Designing a minibinder against a Mor transcription activator domain-containing protein

The target is a Mor transcription activator domain-containing protein from the Bacteroidota/Chlorobiota group, and the sequence used may be one domain of it. Its binding site comprises a short strand, the adjoining loops and several helices.

Target sequence: MNDIFEKIEREDLTEDLTLIADAMGIDVVRNLMRTLSGMYIYIPRVSRLERFVKRYMTENAERPFKEIALDLNVSSQYLWKLRRNSGK

The starting binder has 67 residues and meets the site with a helix and three strands.

Starting sequence: SMTLREKAYALASIISEGLLKNAEEVESEVEPDEEASSKGKESYIVTLIARDKDGKITVSVFKISPP

Backbone model:
């Protein structure tokens, strides 16, 4: 039995993968490579995910928009804009 | 072989396991990327919400697509 991914160490990793290994453990990186190698994976800004933002606002409707905006790393003005447009 | 949808769920599972090392709770959602679909491209969005014991929220979002 040969699982080459268990032989990969932190020192072997690219800069981006090293950041993931430091944050979550090298086992996460090994699993990403074992299962998902060759895929395009990128991290969009949360503000580009309007459906998610609207759902998060609904689930946290009791909280001030300022607190929700901090969680999402967006402005409160952006949240008010989304609320207004969804009311149509 | 795994479909792109199955790979998106695998991504969610792998990242959730990593986040649970420090977070008390992780929720995830996998959904097709409708913007990409309108351009004829298949892609999925994986969203994870982690909560630590102090109630601090961390949101992680990934898009995954084939080569």
């Amino acid at each position: 039995m040969n699982d080459i991914f268990e032989k990969i160490e932190r020192e072997d990793l690219t800069e981006d993968l090293t950041l993931i290994a430091d944050a979550m453990g090298i086992d996460v990186v090994r699993n990403l490579m074992r299962t998902l190698s060759g895929m395009y994976i990128y991290i969009p800004r949360v503000s580009r995910l309007e459906r998610f933002v609207k759902r998060y606002m609904t689930e946290n409707a009791e909280r001030p928009f300022k607190e929700i905006a901090l969680d999402l790393n967006v402005s409160s003005q952006y949240l008010w804009k989304l609320r207004r447009n969804s009311g149509k | 072989s795994m479909t792109l949808r199955e790979k998106a769920y695998a991504l969610a599972s792998i990242i959730s396991e990593g986040l649970l090392k420090n977070a008390e709770e992780v929720e995830s959602e996998v959904e097709p990327d409708e913007e990409a679909s309108s351009k004829g491209k298949e892609s999925y969005i994986v969203t994870l919400i982690a909560r630590d014991k102090d109630g601090k929220i961390t949101v992680s979002v990934f898009k995954i697509s084939p080569p």

All structures and effects on binding described here are computed, not measured. Each step makes substitutions in the current lead, the best binder so far, and is compared with it. The starting design is the first lead.

Q: Step 1 changes glutamate 31 to glutamine in the binder's first strand, where the glutamate grazes target Arg51 and Arg55. How should this variant rank against the current lead?

A: Level with it in predicted binding, so the lead stays. Glutamine grazes the same arginines, and a new salt bridge between binder Glu34 and target Arg51 brings no evident advantage.

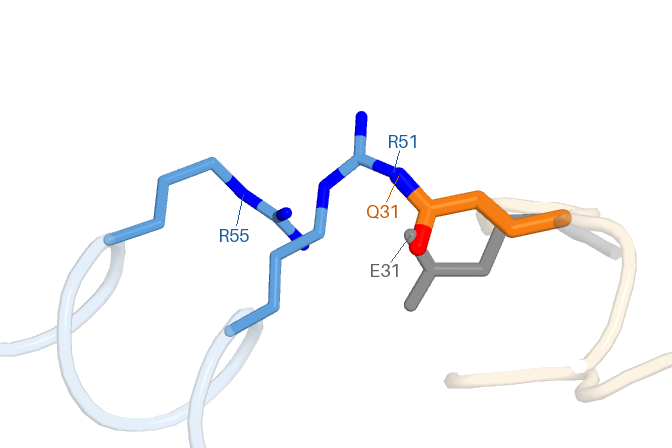
Glutamate 31 to glutamine beside target Arg51 and Arg55, with the old side chain gray, the new one orange and target residues blue. Here and below, any dashes link polar atoms that lie close in one sampled model; the description keeps to bonds found in a majority of the models.

Q: Step 2 changes glutamate 29 to isoleucine and serine 43 to glutamine. Glu29, in the first strand, forms a salt bridge with target Arg55, while Ser43, in a loop, has no lasting contact. Can the pair be regarded as beneficial?

A: No, it is predicted to be inconsequential and is not kept. Ile29 only brushes target Arg55, and Gln43 stays clear of the interface. The salt bridge appears dispensable.

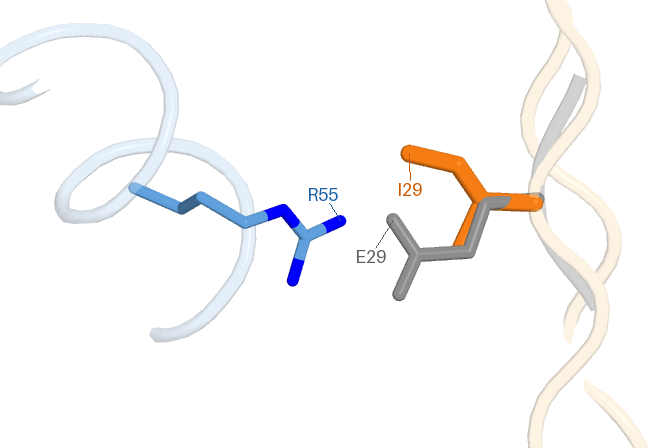
Glutamate 29 to isoleucine beside target Arg55.

Q: Step 3 combines glutamate 29 to isoleucine with isoleucine 57 to proline. Glu29 pairs with target Arg55, and Ile57, in the third strand, rests against target Asp71. Is affinity left intact?

A: Yes, predicted affinity is intact, and the lead is unchanged. The salt bridge is lost again, while Pro57 meets target Tyr56 as well as Asp71. This strand position seems to tolerate proline's constrained backbone.

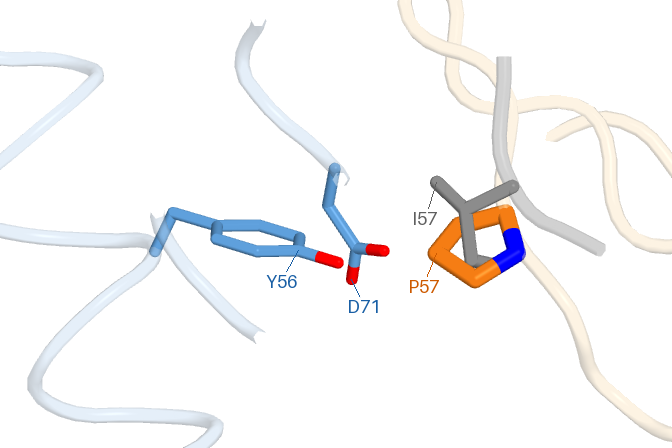
Isoleucine 57 to proline beside target Tyr56 and Asp71.

Q: Step 4 changes isoleucine 15 to methionine in the helix, where the isoleucine lies against target Met24 and Leu32. Is this variant worse at binding than the current lead?

A: No, it is computed to be equivalent and is set aside. Methionine covers the same residues, suggesting that either nonpolar side chain suits this patch. The salt bridge from binder Glu34 to target Arg51 also appears here.

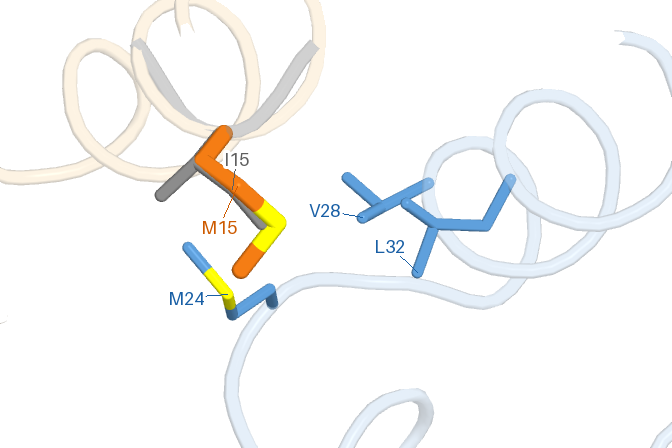
Isoleucine 15 to methionine among target Met24, Val28 and Leu32.

Q: Step 5 changes leucine 4 to lysine in the helix, where the leucine has only a glancing contact with target Met39. Where should the variant rank?

A: Below the lead in predicted binding, so it is dropped. It cannot be placed reliably on the target, leaving no contacts to explain the loss. A charge may be unwelcome near target Met39, or leucine may support the binder's own fold.

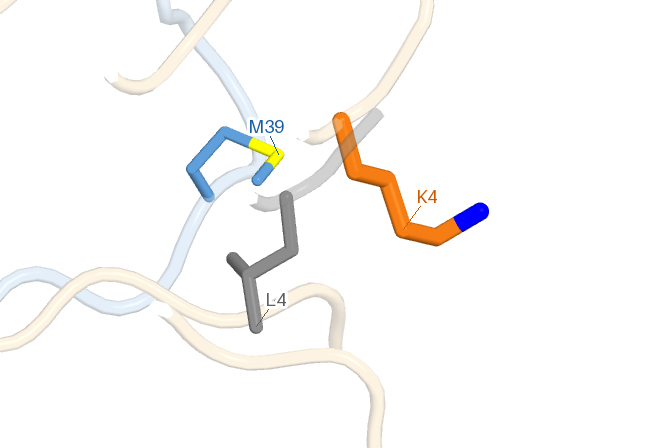
Leucine 4 to lysine beside target Met39.

Q: Step 6 changes leucine 19 to valine, at a helix position that lightly touches target Met24. Does this benefit engagement of the target?

A: No, the modelled effect is negligible, and leucine stays. The shorter valine has no persistent contact, so the original touch probably contributes little.

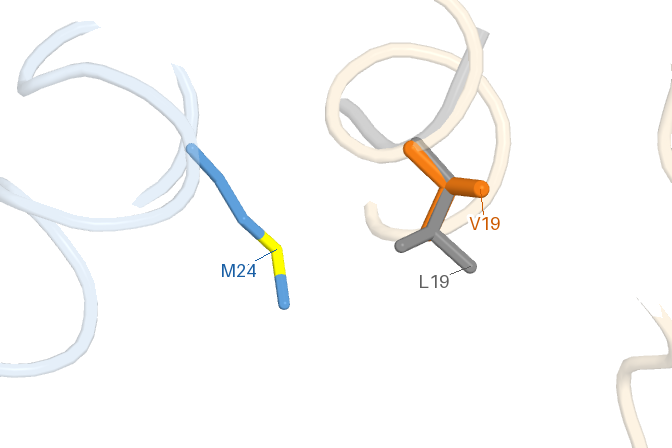
Leucine 19 to valine near target Met24.

Q: Step 7 changes isoleucine 15 to tryptophan, asparagine 22 to valine, isoleucine 45 to leucine and lysine 63 to serine. In the helix, Ile15 contacts target Met24 and Leu32, and Asn22 skims target Ala23. In the strands, Ile45 meets target Leu49, while Lys63 lies against target Tyr42 and Pro44, with a backbone hydrogen bond to the tyrosine. Does affinity survive?

A: Yes, predicted affinity is about the same, and the lead stands. Trp15 additionally reaches target Ile20, Val22 loses contact, and Leu45 only brushes target Pro44 and Arg48. Ser63 gives up target Pro44 but retains Tyr42 and the hydrogen bond, which needs no particular side chain. Gains and losses may cancel.

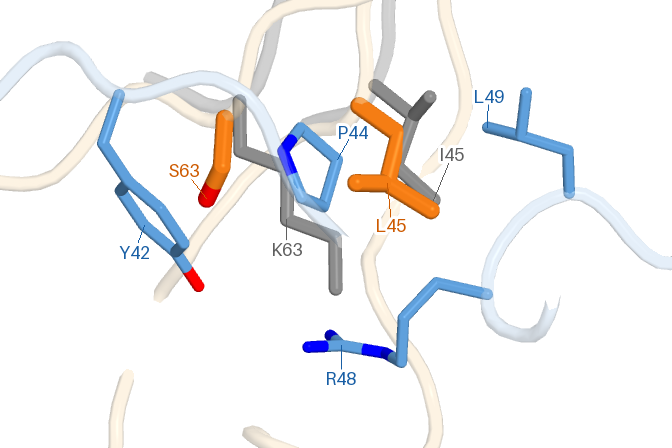
Lysine 63 to serine and isoleucine 45 to leucine near target Tyr42, Pro44, Arg48 and Leu49.

Q: Step 8 changes valine 61 to proline and proline 66 to arginine. Val61, in the third strand, sits against target Pro44 and Leu49, and Pro66, in the following loop, grazes target Met39 and Tyr40. Is the variant worse than the current lead?

A: No, it is predicted to bind far better and becomes the lead. Pro61 adds target Val46 to valine's contacts, and Arg66 settles against target Met39. Elsewhere, binder Lys7 hydrogen-bonds to the backbone of target Thr35, binder Glu29 meets target Phe52, and binder Glu31 forms a salt bridge with target Arg55. The whole binder may sit more snugly, though neither substitution can be credited alone.

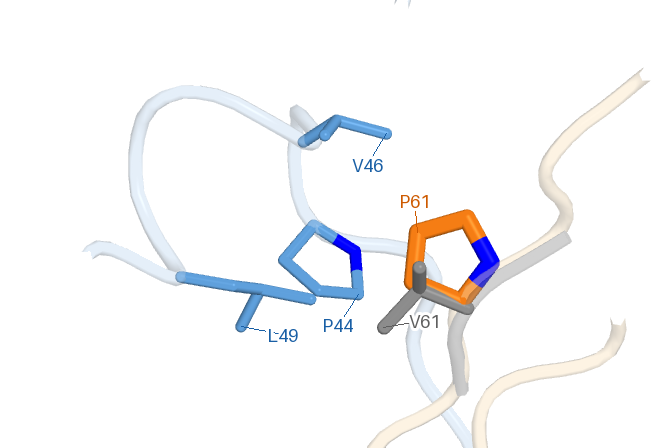
Valine 61 to proline among target Pro44, Val46 and Leu49.

Q: Step 9 changes asparagine 22 to glutamine, at the helix position that skims target Ala23. How should it rank against the current lead?

A: Level, by prediction, so it is not adopted. Glutamine finds no lasting partner, like valine before it, suggesting that this position is peripheral.

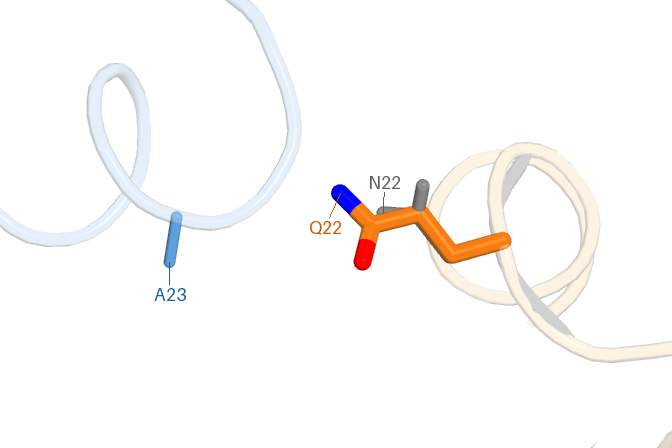
Asparagine 22 to glutamine near target Ala23.

Q: Step 10 changes isoleucine 15 to methionine, glutamate 29 to isoleucine, isoleucine 57 to proline and valine 59 to isoleucine. In the lead, Ile15 contacts target Met24, Glu29 target Phe52 and Arg55, Ile57 target Asp71, and third-strand Val59 target Val46 and Phe52. Can this set be regarded as beneficial?

A: Yes, it benefits predicted binding, and all four substitutions carry forward. Met15 adds target Leu32, Ile29 keeps target Phe52 without the salt bridge, and Pro57 stays on target Asp71. Ile59 holds target Phe52 and trades Val46 for Leu72. A better nonpolar fit is a plausible cause. Only Ile59 is untried before, but the others were neutral in a different lead, so its effect is not isolated.

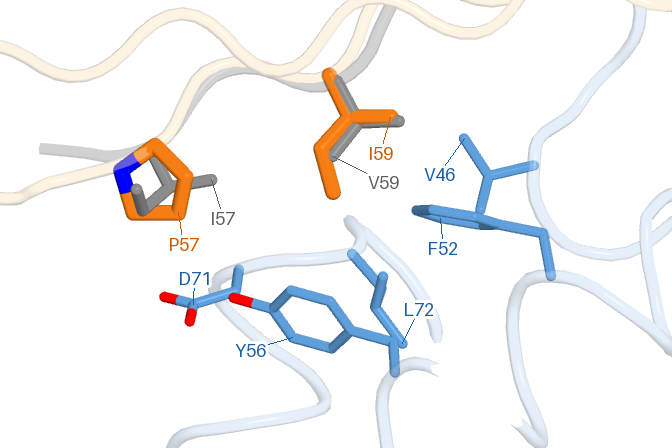
Valine 59 to isoleucine and isoleucine 57 to proline near target Val46, Phe52, Tyr56, Asp71 and Leu72.

Q: Step 11 changes threonine 47 to phenylalanine, isoleucine 59 to histidine, lysine 63 to methionine and isoleucine 64 to phenylalanine, all in strands. Thr47 contacts target Phe52, Ile59 target Phe52 and Leu72, Lys63 target Tyr42 and Pro44, and Ile64 target Met39 and Ile41. Is affinity left intact?

A: No, predicted affinity drops sharply, and the set is discarded. No dependable bound arrangement emerges. The new rings may crowd the interface, and histidine puts polarity among nonpolar neighbors, but no single cause can be identified.

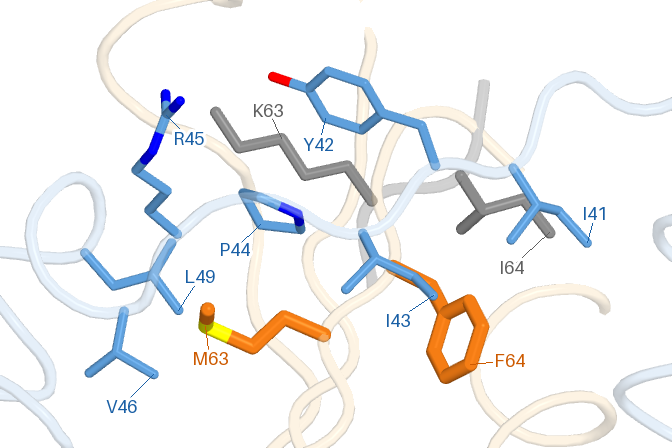
Lysine 63 to methionine and isoleucine 64 to phenylalanine, laid onto the earlier design's pose, near target Ile41, Tyr42, Ile43 and Pro44.

Q: Step 12 changes proline 57 to glutamine, where the proline rests on target Asp71. Does this variant bind worse than the current lead?

A: Yes, it is computed to be worse, so proline stays. Glutamine hydrogen-bonds to target Tyr56 but loses the packing against Asp71. Isoleucine and proline both provide that packing, which may be worth more than a hydrogen bond competing with water.

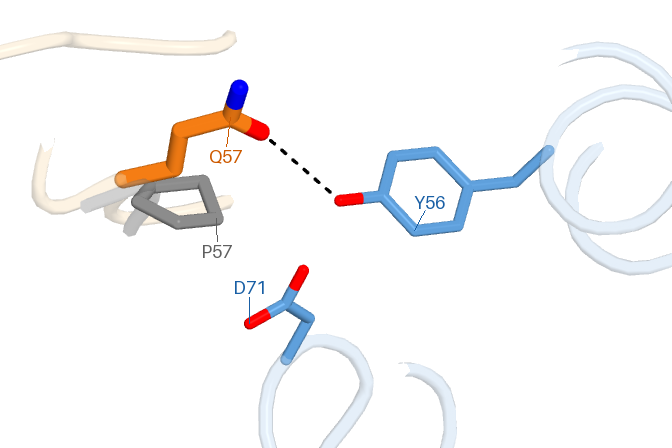
Proline 57 to glutamine beside target Tyr56 and Asp71.

Q: Step 13 changes arginine 51 to glutamate and isoleucine 64 to valine. Binder Arg51, in the second strand, just reaches target Tyr56, while Ile64 lies on target Met39 and Ile41. Where should the variant rank?

A: Below the lead in modelled binding, and it is not kept. Glu51 has no lasting contact, while Val64 retains both partners. The smaller valine may fill the space less well, or the charge reversal may matter; the contacts do not settle it.

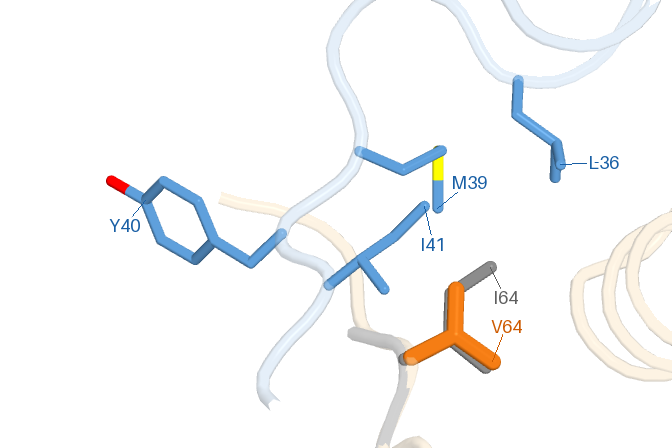
Isoleucine 64 to valine near target Leu36, Met39, Tyr40 and Ile41.

Q: Step 14 changes leucine 11 to histidine and isoleucine 14 to serine in the helix. Leu11 presses against target Leu36 and Ile41, and Ile14 against target Val28, Asn31 and Leu32. Is the pair beneficial for engagement?

A: No, it is predicted to be highly detrimental and is dropped. The binder's placement becomes uncertain. Both substitutions present polar groups to a largely hydrophobic surface, which probably undermines the helix's grip.

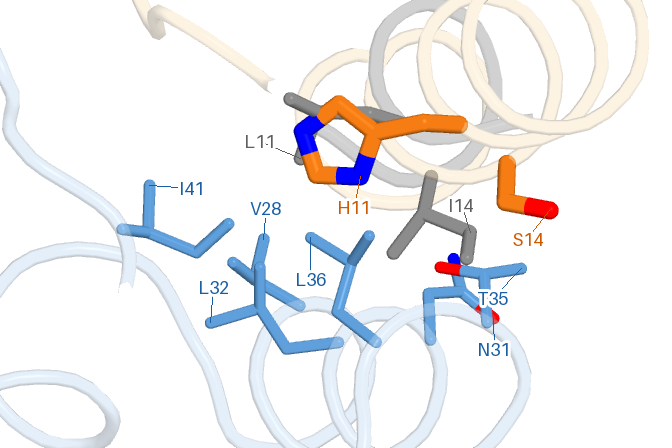
Isoleucine 14 to serine and leucine 11 to histidine near target Val28, Asn31, Leu32, Thr35, Leu36 and Ile41.

Q: Step 15 changes threonine 47 to isoleucine in the second strand, where the threonine contacts target Phe52. Does affinity stay as it is?

A: No, predicted affinity actually increases, and this variant becomes the lead. Ile47 keeps target Phe52 and adds Leu49. Isoleucine shares threonine's strand-favoring branched shape but replaces the hydroxyl with a larger hydrocarbon group, which likely suits these nonpolar neighbors.

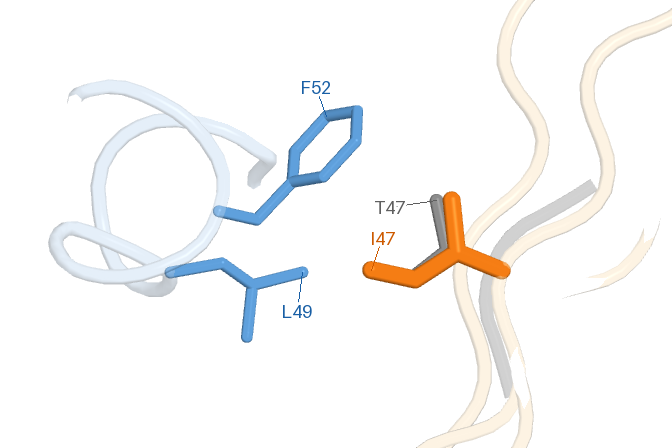
Threonine 47 to isoleucine beside target Leu49 and Phe52.

Q: Step 16 changes leucine 11 to lysine and lysine 63 to arginine. Leu11 sits on target Leu36 and Ile41, and Lys63 runs along target Tyr42 and Pro44. Is the variant worse than the current lead?

A: Yes, it is expected to bind far worse, and the lead stands. No reliable complex is obtained. Burying a charge at position 11 seems a likelier cause than the conservative exchange at 63, though they are not tested separately.

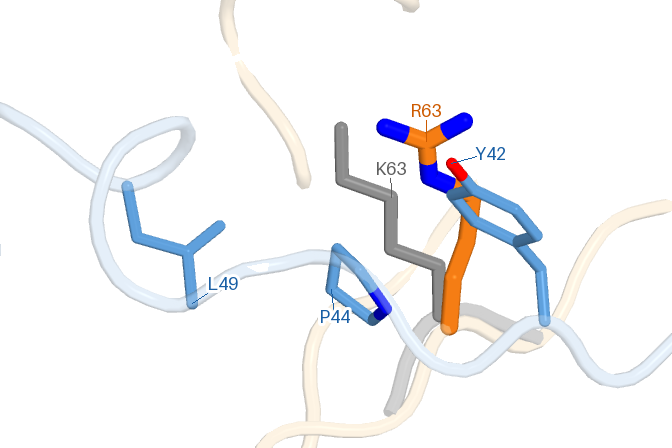
Lysine 63 to arginine, laid onto the earlier design's pose, near target Tyr42, Pro44 and Leu49.

Q: Step 17 changes alanine 10 to tyrosine, leucine 11 to phenylalanine, isoleucine 49 to valine and arginine 51 to tyrosine. In the helix, Ala10 brushes target Thr35 and Leu36, and Leu11 contacts target Leu36 and Ile41. In the second strand, Ile49 meets target Phe52, and binder Arg51 grazes target Tyr56. How should this variant rank?

A: Far below the lead in predicted binding, so it is rejected. Tyr10 rests on target Thr35 and Phe11 adds target Leu32, but Val49 and Tyr51 lose contact. Binder Lys21 also loses its salt bridge to target Asp27, and binder Ile64 leaves target Met39. The bulkier helix face may push the partners out of alignment.

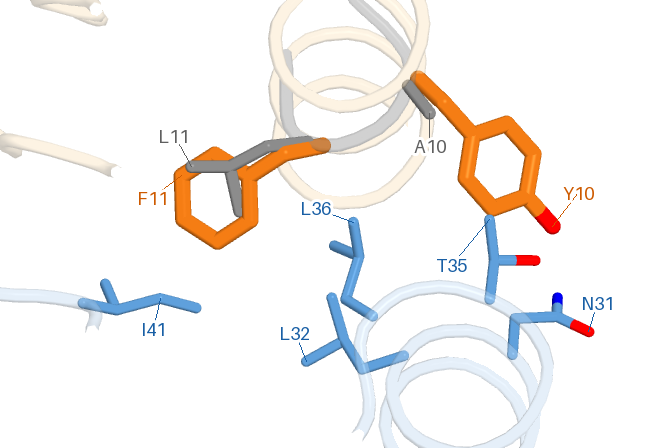
Leucine 11 to phenylalanine and alanine 10 to tyrosine near target Asn31, Leu32, Thr35, Leu36 and Ile41.

Q: Step 18 changes leucine 11 to methionine and proline 61 to tyrosine. Leu11 contacts target Leu36 and Ile41, and Pro61 nestles among target Pro44, Val46 and Leu49. Can the pair be regarded as beneficial?

A: No, it is computed to be strongly detrimental and is not kept. Met11 adds target Leu32, and Tyr61 adds target Phe52 and a hydrogen bond to the backbone of target Leu72. Binder Ile59 and Phe62 gain contacts too. However, binder Met2 leaves target Thr35, and binder Lys7 and Lys21 lose their hydrogen bonds to the target backbone. The local gains may come at the cost of displacing the helix.

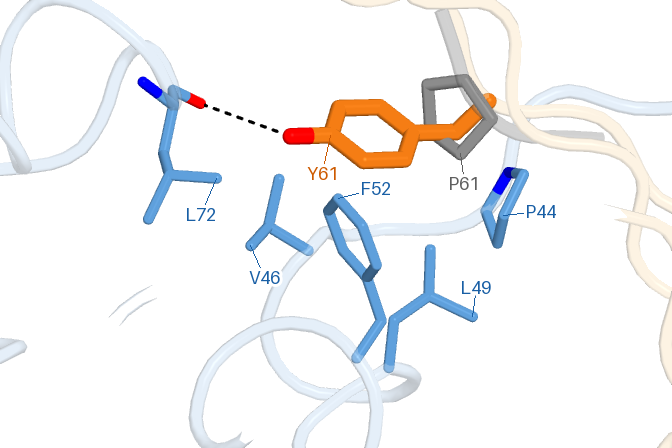
Proline 61 to tyrosine among target Pro44, Val46, Leu49, Phe52 and Leu72.

The best design overall comes from step 15 and is predicted to bind far better than the start, with a confidently modelled interface. Its new residues are Met15, Ile29, Ile47, Pro57, Ile59, Pro61 and Arg66.

Final sequence: SMTLREKAYALASIMSEGLLKNAEEVESIVEPDEEASSKGKESYIVILIARDKDGKPTISPFKISRP

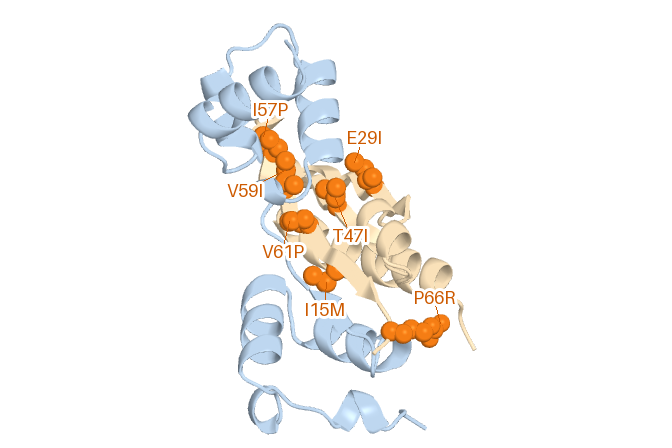
The final complex, with the target pale blue, the binder pale orange and side chains that differ from the start as orange spheres.

The predictions favor a binder that pairs with the target's strand and covers the hydrophobic patches on either side. Binder Lys63 and Ser65 make backbone hydrogen bonds to target Tyr42 and Tyr40, with binder Phe62 and Ile64 against target Ile41. On one side, aliphatic binder Leu11 and Ile14 and a nonpolar residue at 15 cover target Met24, Val28, Leu32 and Leu36, flanked by polar links from binder Lys7 and Lys21. On the other, binder isoleucines 29, 47, 49 and 59 surround target Phe52, and compact binder Pro61, favored together with Arg66, fits against target Pro44, Val46 and Leu49.

Binder positions 19, 22 and 43 appear tolerant of the substitutions tried. The predictions disfavor lysine at 4 and glutamine at 57, as well as combinations that replace Leu11, make the hydrophobic helix face polar, shorten Ile49 or Ile64, or put large rings at 47, 59, 61 or 64. Above all, they favor nonpolar side chains sized to fit this surface, since extra contacts alone do not ensure better predicted binding.